# Mutational analysis of a minibinder against a LACTB2 winged helix domain-containing protein

The target was a LACTB2 winged helix domain-containing protein from Chloroflexota.

Target sequence: MVAGHGEIYTATEKADAAIEYTIERLESILEGIREALDDGKARTAGEVLKIVADAQGVQIQALPQYVLYNTTVQSALSTLYQRGEIYPLFQDNSLAWSRSQ

Starting minibinder: SNGSPRLLGIIFDEEDKIFFLFMLSSGQKIVIEIDYEDLQDLEKFLKNRDEFREDLIEQFKDSDLDASDDEIEDLADDIIDRIENILREIKNAS

The two are predicted to dock like this:
Amino acid sequence: MVAGHGEIYTATEKADAAIEYTIERLESILEGIREALDDGKARTAGEVLKIVADAQGVQIQALPQYVLYNTTVQSALSTLYQRGEIYPLFQDNSLAWSRSQ
Amino acid sequence: SNGSPRLLGIIFDEEDKIFFLFMLSSGQKIVIEIDYEDLQDLEKFLKNRDEFREDLIEQFKDSDLDASDDEIEDLADDIIDRIENILREIKNAS
Repeated sequence: MVAGHGEIYTATEKADAAIEYTIERLESILEGIREALDDGKARTAGEVLKIVADAQGVQIQALPQYVLYNTTVQSALSTLYQRGEIYPLFQDNSLAWSRSQ
Repeated sequence: SNGSPRLLGIIFDEEDKIFFLFMLSSGQKIVIEIDYEDLQDLEKFLKNRDEFREDLIEQFKDSDLDASDDEIEDLADDIIDRIENILREIKNAS
């Protein structure tokens, strides 16, 4: 990576728009995860990823795309766990996520 | 720890951009937007890791961040580590 650095959005009108966009996108993903788990069934991260990607109209067709979208979903799962909204369950040496303890 | 940035989320969008949303210890929220194309691959990223880190720190110091120099370095390190992990996962999946 010789060229191309990230943009930093901090304290301008453009920064407020970028922050608001990112928060709105994150909240949409969080809500998608809540809905994916709302029927009371525990689901693996892979099952959640499929449900959320389908709901967002995303077609995952390449490994880099999968890794990036999975990173988004895993971060969102971690956020919900840290907020106490979802809980891990271990079934047959697999980790699943559930709204219920 | 006190004075550390906290990741609030990572978003990948349709234009192949990665957005990192952080909250600084001050309560200030920031977004770092990175074009996935600029990351290239793991080997090239690792070769240029120190340069990318220093460029991030310089950009943060030139920004209006309510953060100490130590927090700025922690922020850069966190972003670098997360990018490296993403690239390692892509390479390992190949």

All structures and changes in binding described here were computed, not measured.

## Helix 3 and the strand pairing

Bearing the E89L/I90N/A93I mutations, the binder was predicted to bind far less strongly than the starting design. All three lay in helix 3. L89 and I93 still rested on target V67 and L63, respectively, but N90 only grazed target P64 and V67, against which the isoleucine had packed. A polar amide suits this nonpolar patch poorly and may have caused the loss, although it was not tested alone.

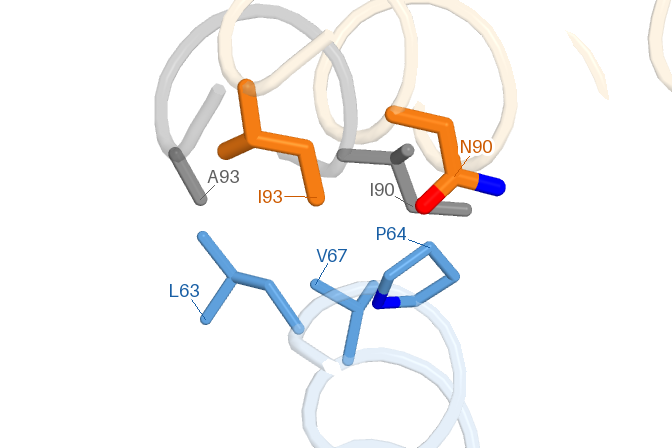
I90N and A93I beside target L63, P64 and V67, with old side chains in gray, new ones in orange and target residues in blue. Only one of the repeated predictions is pictured each time, with dashes for its possible hydrogen bonds; the discussion ignores those that don't recur across predictions.

The F19L/E33F/F60S variant performed worse than the starting design in the prediction. In strand 3, E33 had paired its backbone with target E7 and hydrogen-bonded to target Y9, whereas F33 lay on target A18 in a shifted pose. S60 in helix 2 gave up the phenylalanine's packing on target I8, while L19 in strand 2 still met target Y21. Either the broken pairing or the lost packing could have been responsible.

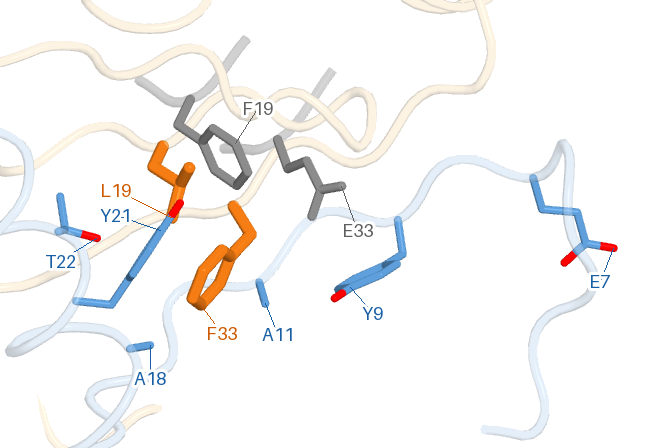
E33F and F19L with target E7, Y9, A18 and Y21.

Predicted binding improved with V31L, which became the working design. This strand 3 residue kept its backbone pairing with target Y9 and its packing on target Y9, I19 and T22, and now reached target A18 as well. The longer aliphatic side chain probably filled the space between the target's strand and helix more completely. Elsewhere, binder D13 gained a salt bridge to target R25 and binder K29 settled on target I19 and I23, while binder F19 left target Y21.

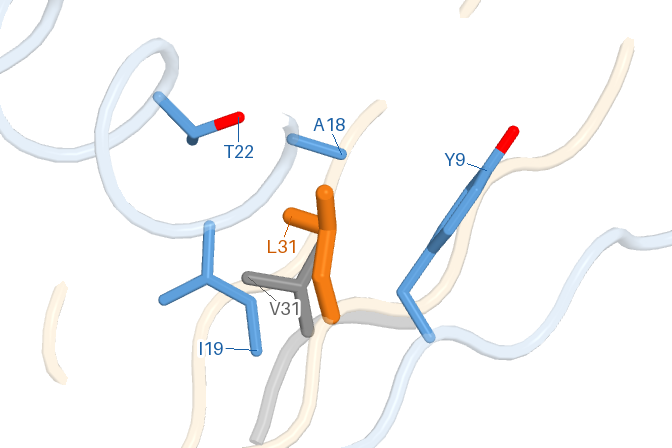
V31L among target Y9, A18, I19 and T22.

## Strand 1 and the flanking helices and loops

I10Y/E89G/I90V was computed to be unfavorable relative to the working design. In strand 1, Y10 packed on target T71 and T72 but lacked the backbone hydrogen bond that I10 had made to the latter. In helix 3, G89 scarcely reached target V67, and V90 traded target P64 for L68. The aromatic ring may have displaced the strand, while the smaller residues probably covered the target helix less well.

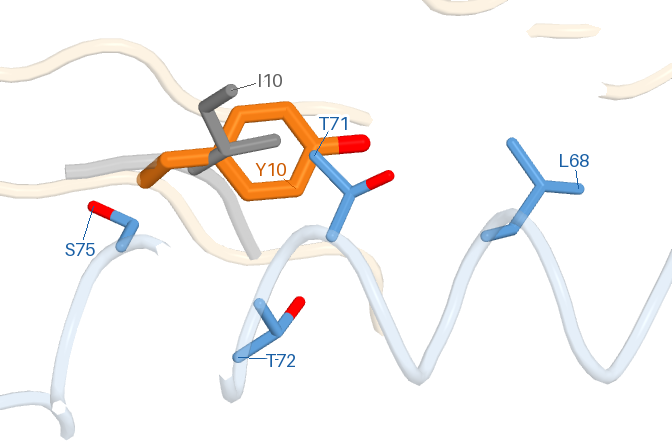
I10Y with target L68, T71, T72 and S75.

Judged against the working design, E14P diminished predicted binding. Neither residue at this loop position made steady contact with the target, yet binder I30 and E33 lost their packing on target I8 and E7, respectively. Proline restricts the backbone and removes an amide hydrogen, so an altered loop conformation may have been transmitted to the sheet.

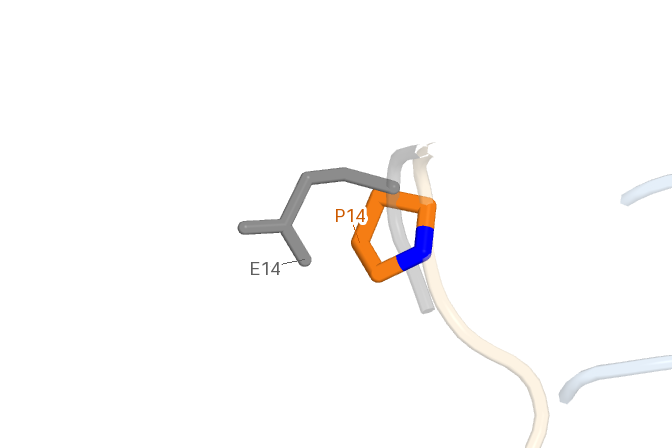
E14P, with no target residue close enough to be drawn.

With E33P/I90V/A93V, the binder was expected to hold the target less strongly than the working design. P33 moved its backbone hydrogen bond from target E7 to G6 and lost the hydrogen bond to target Y9, and the binder D13 salt bridge also disappeared. V90 and V93 retained the helix 3 contacts with target L63, P64 and V67. Proline, which cannot donate a backbone hydrogen bond, was a plausible liability in a paired strand.

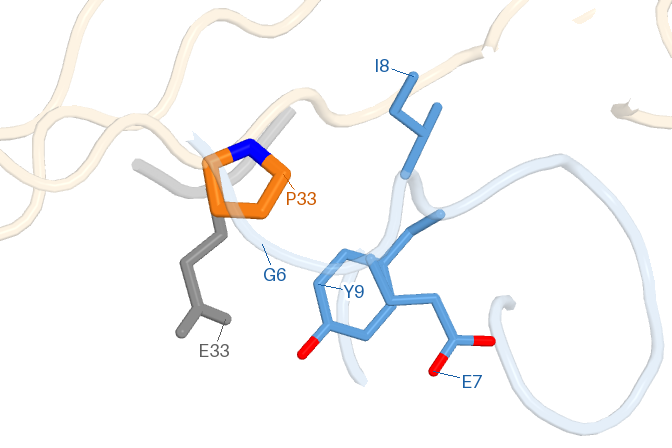
E33P beside target G6, E7, I8 and Y9.

In the modelled complex, Q59L/S63T/S94A fared worse than the working design. L59 in helix 2 packed on target I8 as the glutamine had. The two loop serines had made only glancing contacts, S63 with target I8 and T10 and S94 with target L63, and their replacements made no steady ones. The pose shifted, and binder K29, E33 and L65 each lost packing, but the local changes did not clearly explain why.

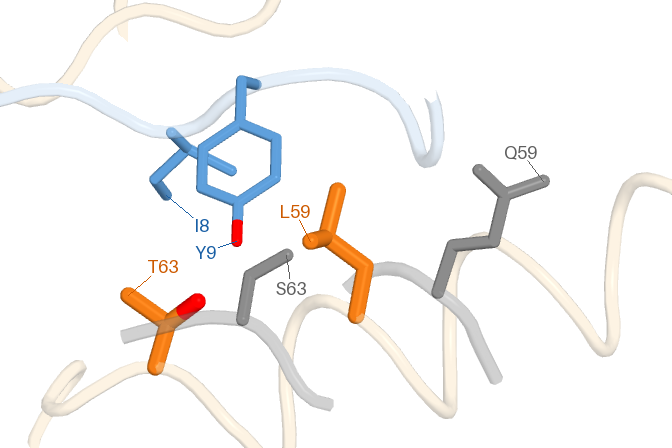
Q59L and S63T near target I8 and Y9, with the old binder laid onto the new pose.

Predicted binding was severely impaired by F12L/F60W/S63A. In strand 1, L12 kept the backbone hydrogen bond to target T72 and added one to target R25, but packed only on target L68, where phenylalanine had also covered Q65. W60 stayed on target I8 and bonded to the backbone of target G6, while binder Q59 lost its hold on that isoleucine. A63 remained peripheral. The new hydrogen bonds apparently did not make up for the altered packing.

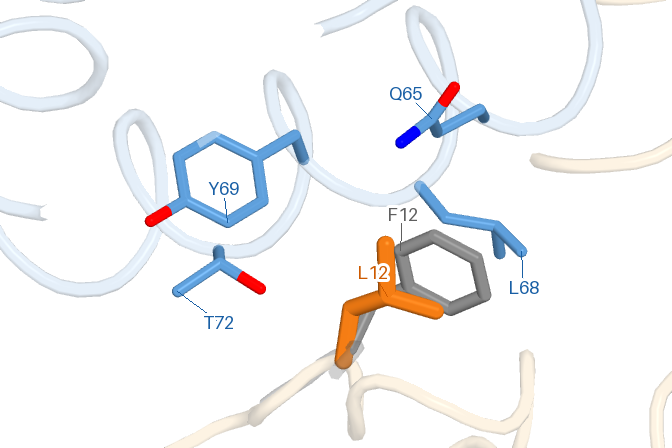
F12L with target Q65, L68, Y69 and T72.

## Strand 3 and the target's strand–helix junction

D13V/L31K/E33M had an unfavorable predicted effect. V13 in strand 1 could not form the salt bridge to target R25, and K31 kept only target T22 among the leucine's packing partners. The strand pairing slipped: the backbone of position 31 moved from target Y9 to E13, and that of position 33 from target E7 to A11. Binder I30, Q59 and F60 all left target I8. A charge at the largely nonpolar site of L31 may have driven this change of register.

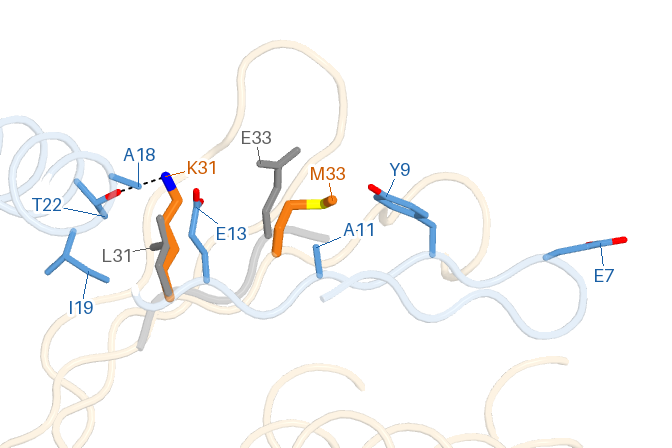
L31K and E33M with target E7, Y9, A11, E13 and T22.

Compared with the working design, I10S/F12Y/L31W greatly reduced predicted binding. No reliable pose emerged, so the new contacts could not be assessed. The original residues had packed on target T71 (from I10), on target Q65 and L68 (from F12) and around target Y9 and I19 (from L31). Tryptophan may have been too large for its site, although both strand 1 contacts were altered at the same time.

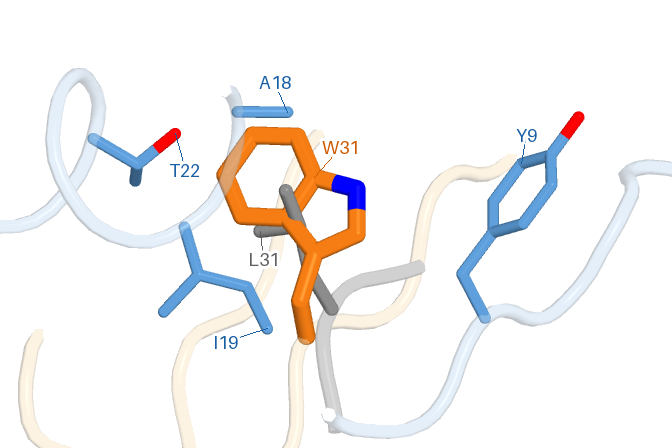
L31W with target Y9, A18, I19 and T22.

Carrying D35Y/Y36W/D64E, the binder was predicted to bind less strongly than the working design. At the end of strand 3, D35 had only brushed target H5, whereas Y35 formed a backbone hydrogen bond with target E7. W36 in helix 1 lay on target L68 like the tyrosine before it, and loop position 64 stayed out of contact. Binder E33 lost its hydrogen bond to target Y9, but the contacts otherwise offered little explanation.

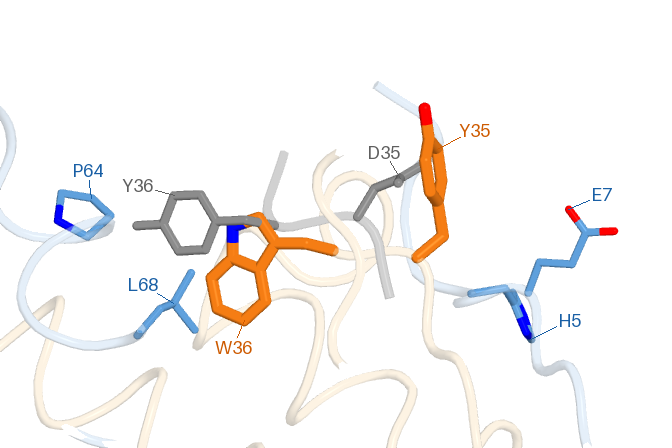
Y36W and D35Y near target H5, E7, P64 and L68.

The D13Q/L31Y/Y36V variant was computed to perform far worse than the working design, and its placement on the target was uncertain. Q13 lacked the charge that had paired with target R25, and V36 shortened a side chain that had rested on target L68. Y31, like the earlier tryptophan, put a large ring where leucine had fitted, suggesting a size limit at this position, though neither ring was tested alone.

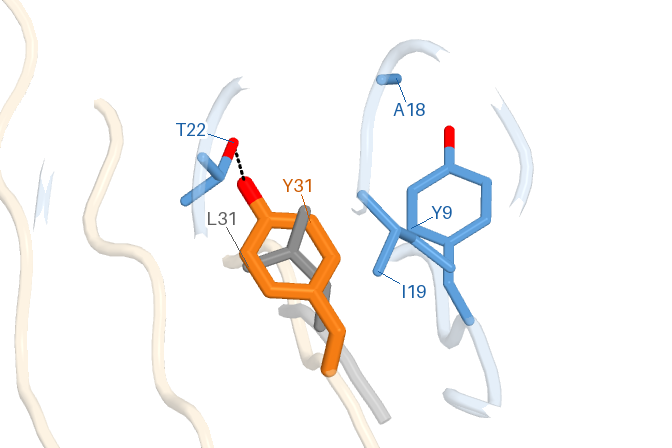
L31Y with target Y9, A18, I19 and T22.

Binding was predicted to improve with K29Y/E33V/K44S, and all three mutations joined V31L in the working design. In strand 3, Y29 kept the lysine's packing on target I19 and I23 and added a backbone hydrogen bond with target A11. V33 gave up the hydrogen bond to target Y9 but still packed on that ring and paired with target E7. Position 44 in helix 1 made no steady contact before or after. Tyrosine and valine both favor β-strands and may together have stabilized a longer pairing.

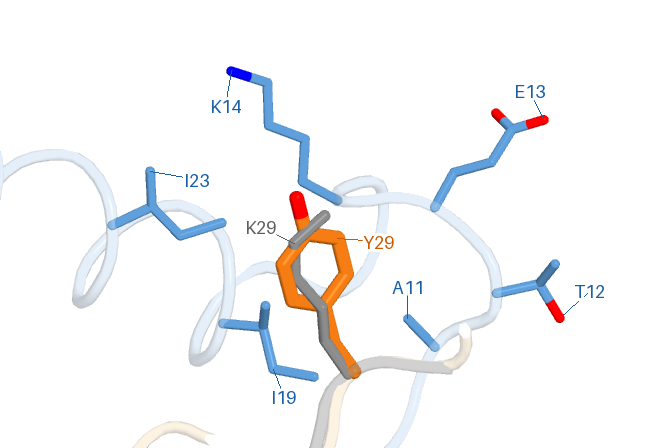
K29Y with target A11, E13, I19 and I23.

## Contacts around the target's N-terminal segment

F22L/Y36V/Q59R was favorable in the prediction and was carried into the working design. R59 in helix 2 kept the packing on target I8 and added a hydrogen bond to the backbone of target H5, a reach that suited arginine's long side chain. V36 retained target L68 but not P64. Position 22 in strand 2 stayed off the target, although nearby binder F19 and L21 gained packing on target T22 and I23, respectively. Any of the three mutations could have contributed, and the result suggested that Y36V had not by itself caused the earlier loss.

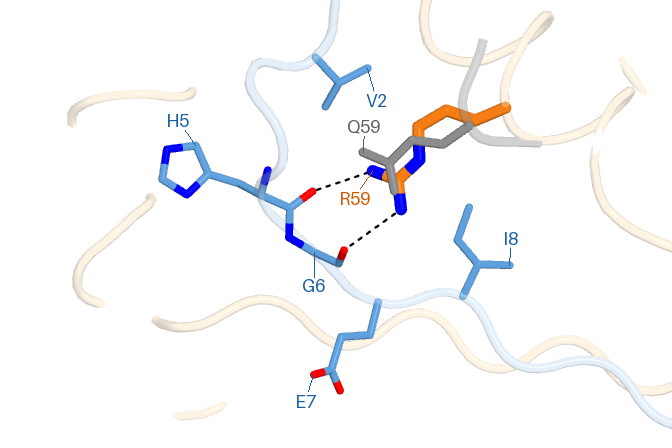
Q59R with target V2, H5, G6, E7 and I8.

Relative to the working design, F19L/I30V/F60L conferred essentially no change in predicted binding and was not adopted. L19 and L60 preserved the phenylalanines' packing on target T22 and I8, respectively. V30 in strand 3 only skimmed target I8 and Y9, whereas isoleucine had packed on target I8 and T10. These positions appeared to tolerate somewhat smaller nonpolar residues.

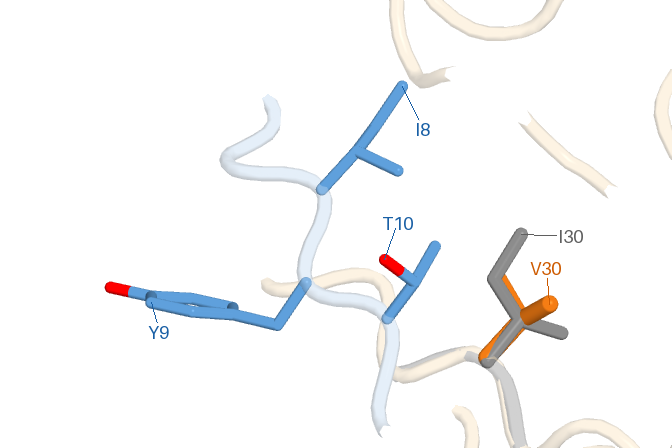
I30V beside target I8, Y9 and T10.

Bearing L31V/F45W/D64P, the binder was modelled as binding far less strongly than the working design. V31 still touched target A18, I19 and T22 but lost both its pairing and its packing with target Y9. W45 in helix 1 lost the phenylalanine's contacts with target V2 and H5, and P64 lost a slight one with target T10. The binder D13 salt bridge also broke. The result agreed with the earlier preference for leucine at position 31, though the other mutations may have added to the loss.

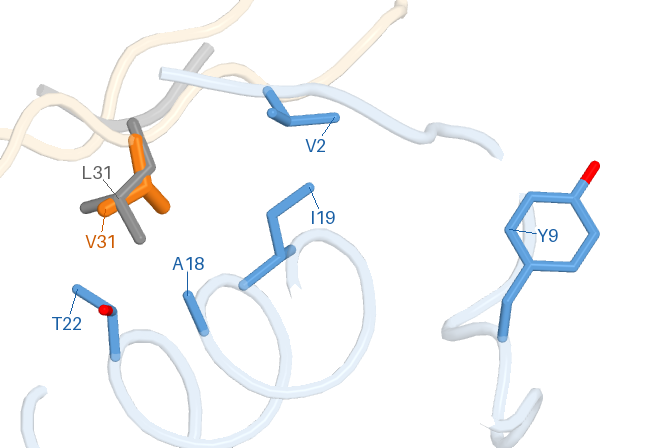
L31V with target V2, Y9, A18, I19 and T22.

## The binder's sheet

Against the target, D13S/I30T/D41S was predicted to do far worse than the working design, and it yielded no dependable pose. S13 removed the charge opposite target R25, T30 placed a hydroxyl where isoleucine had packed on target I8 and T10, and S41 replaced a helix 1 contact with target H5. Because the similarly sized valine had been tolerated at position 30, any cost of threonine probably came from its polarity.

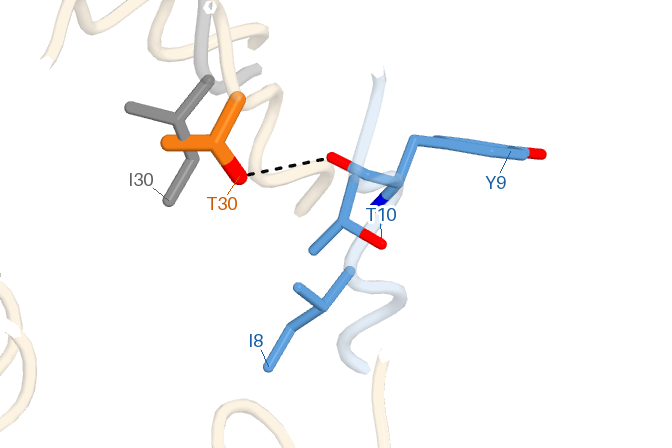
I30T beside target I8, Y9 and T10.

Predicted binding was sharply impaired by L21Y/I30M/V33Q, and the complex could not be modelled with confidence. L21 in strand 2 had packed on target T22 and I23, I30 on target I8 and T10, and V33 on target Y9. Replacing two β-branched residues with flexible ones may have loosened the pairing strand, and tyrosine may have crowded the target helix.

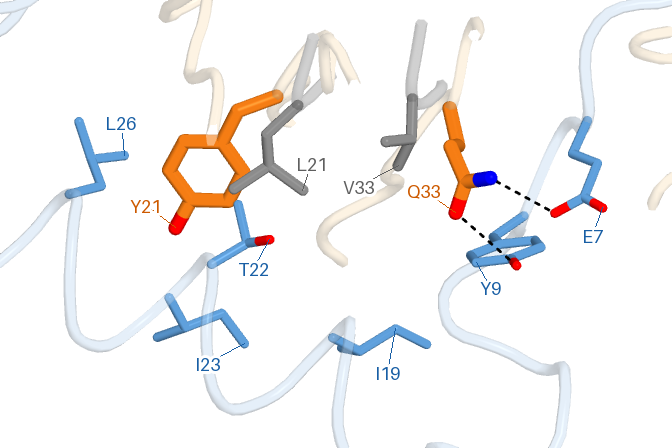
V33Q and L21Y with target E7, Y9, T22 and I23.

F20A was computed to be strongly unfavorable. Neither residue at this strand 2 position contacted the target steadily, but strand 1 rearranged. Binder L8 lost its backbone hydrogen bond to target T79, and binder I10 lost its contacts with target S75, which bonded instead to the backbones of binder L7 and L8. The phenylalanine probably supported the binder's core and thereby held the sheet in position.

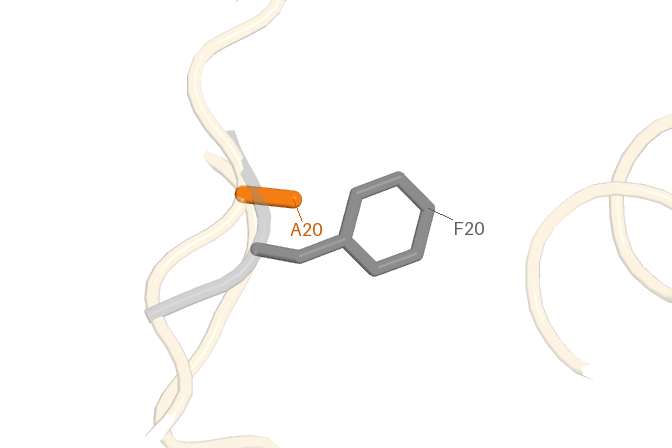
F20A, with no target residue close enough to be drawn.

## Requirements of the interface

The best design carried F22L/K29Y/V31L/E33V/Y36V/K44S/Q59R. It was predicted to bind far better than the starting design, with a confidently modelled interface.

Final minibinder: SNGSPRLLGIIFDEEDKIFFLLMLSSGQYILIVIDVEDLQDLESFLKNRDEFREDLIERFKDSDLDASDDEIEDLADDIIDRIENILREIKNAS

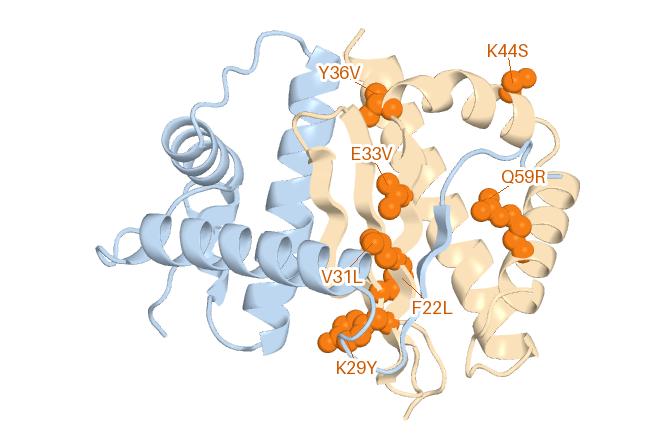
The whole final complex, with the target in pale blue, the binder in pale orange and side chains that differ from the start as orange spheres.

The predictions favored a binder that paired strand 3 with the target's strand, joining binder positions 29, 31 and 33 to target A11, Y9 and E7, respectively. Leucine at position 31, among target Y9, A18, I19 and T22, was the only gain traced to a single mutation. Tyrosine at 29 and valine at 33 were favored as part of a combination, as was arginine at 59. Nonpolar residues at binder positions 30 and 60 suited target I8, and F45 covered target V2 and H5.

Along the target's helices, the favored design kept binder I10 and F12 with their backbone hydrogen bonds to target T72, an acidic residue at position 13 opposite target R25, and a nonpolar residue at 90 over target P64 and V67. The predictions argued against large rings or a charge at position 31, proline at 33, and polar residues at 30 or 90, although these were seen only in combination with other mutations. They also disfavored proline at 14 and alanine at 20, each of which lowered predicted binding on its own without steadily touching the target.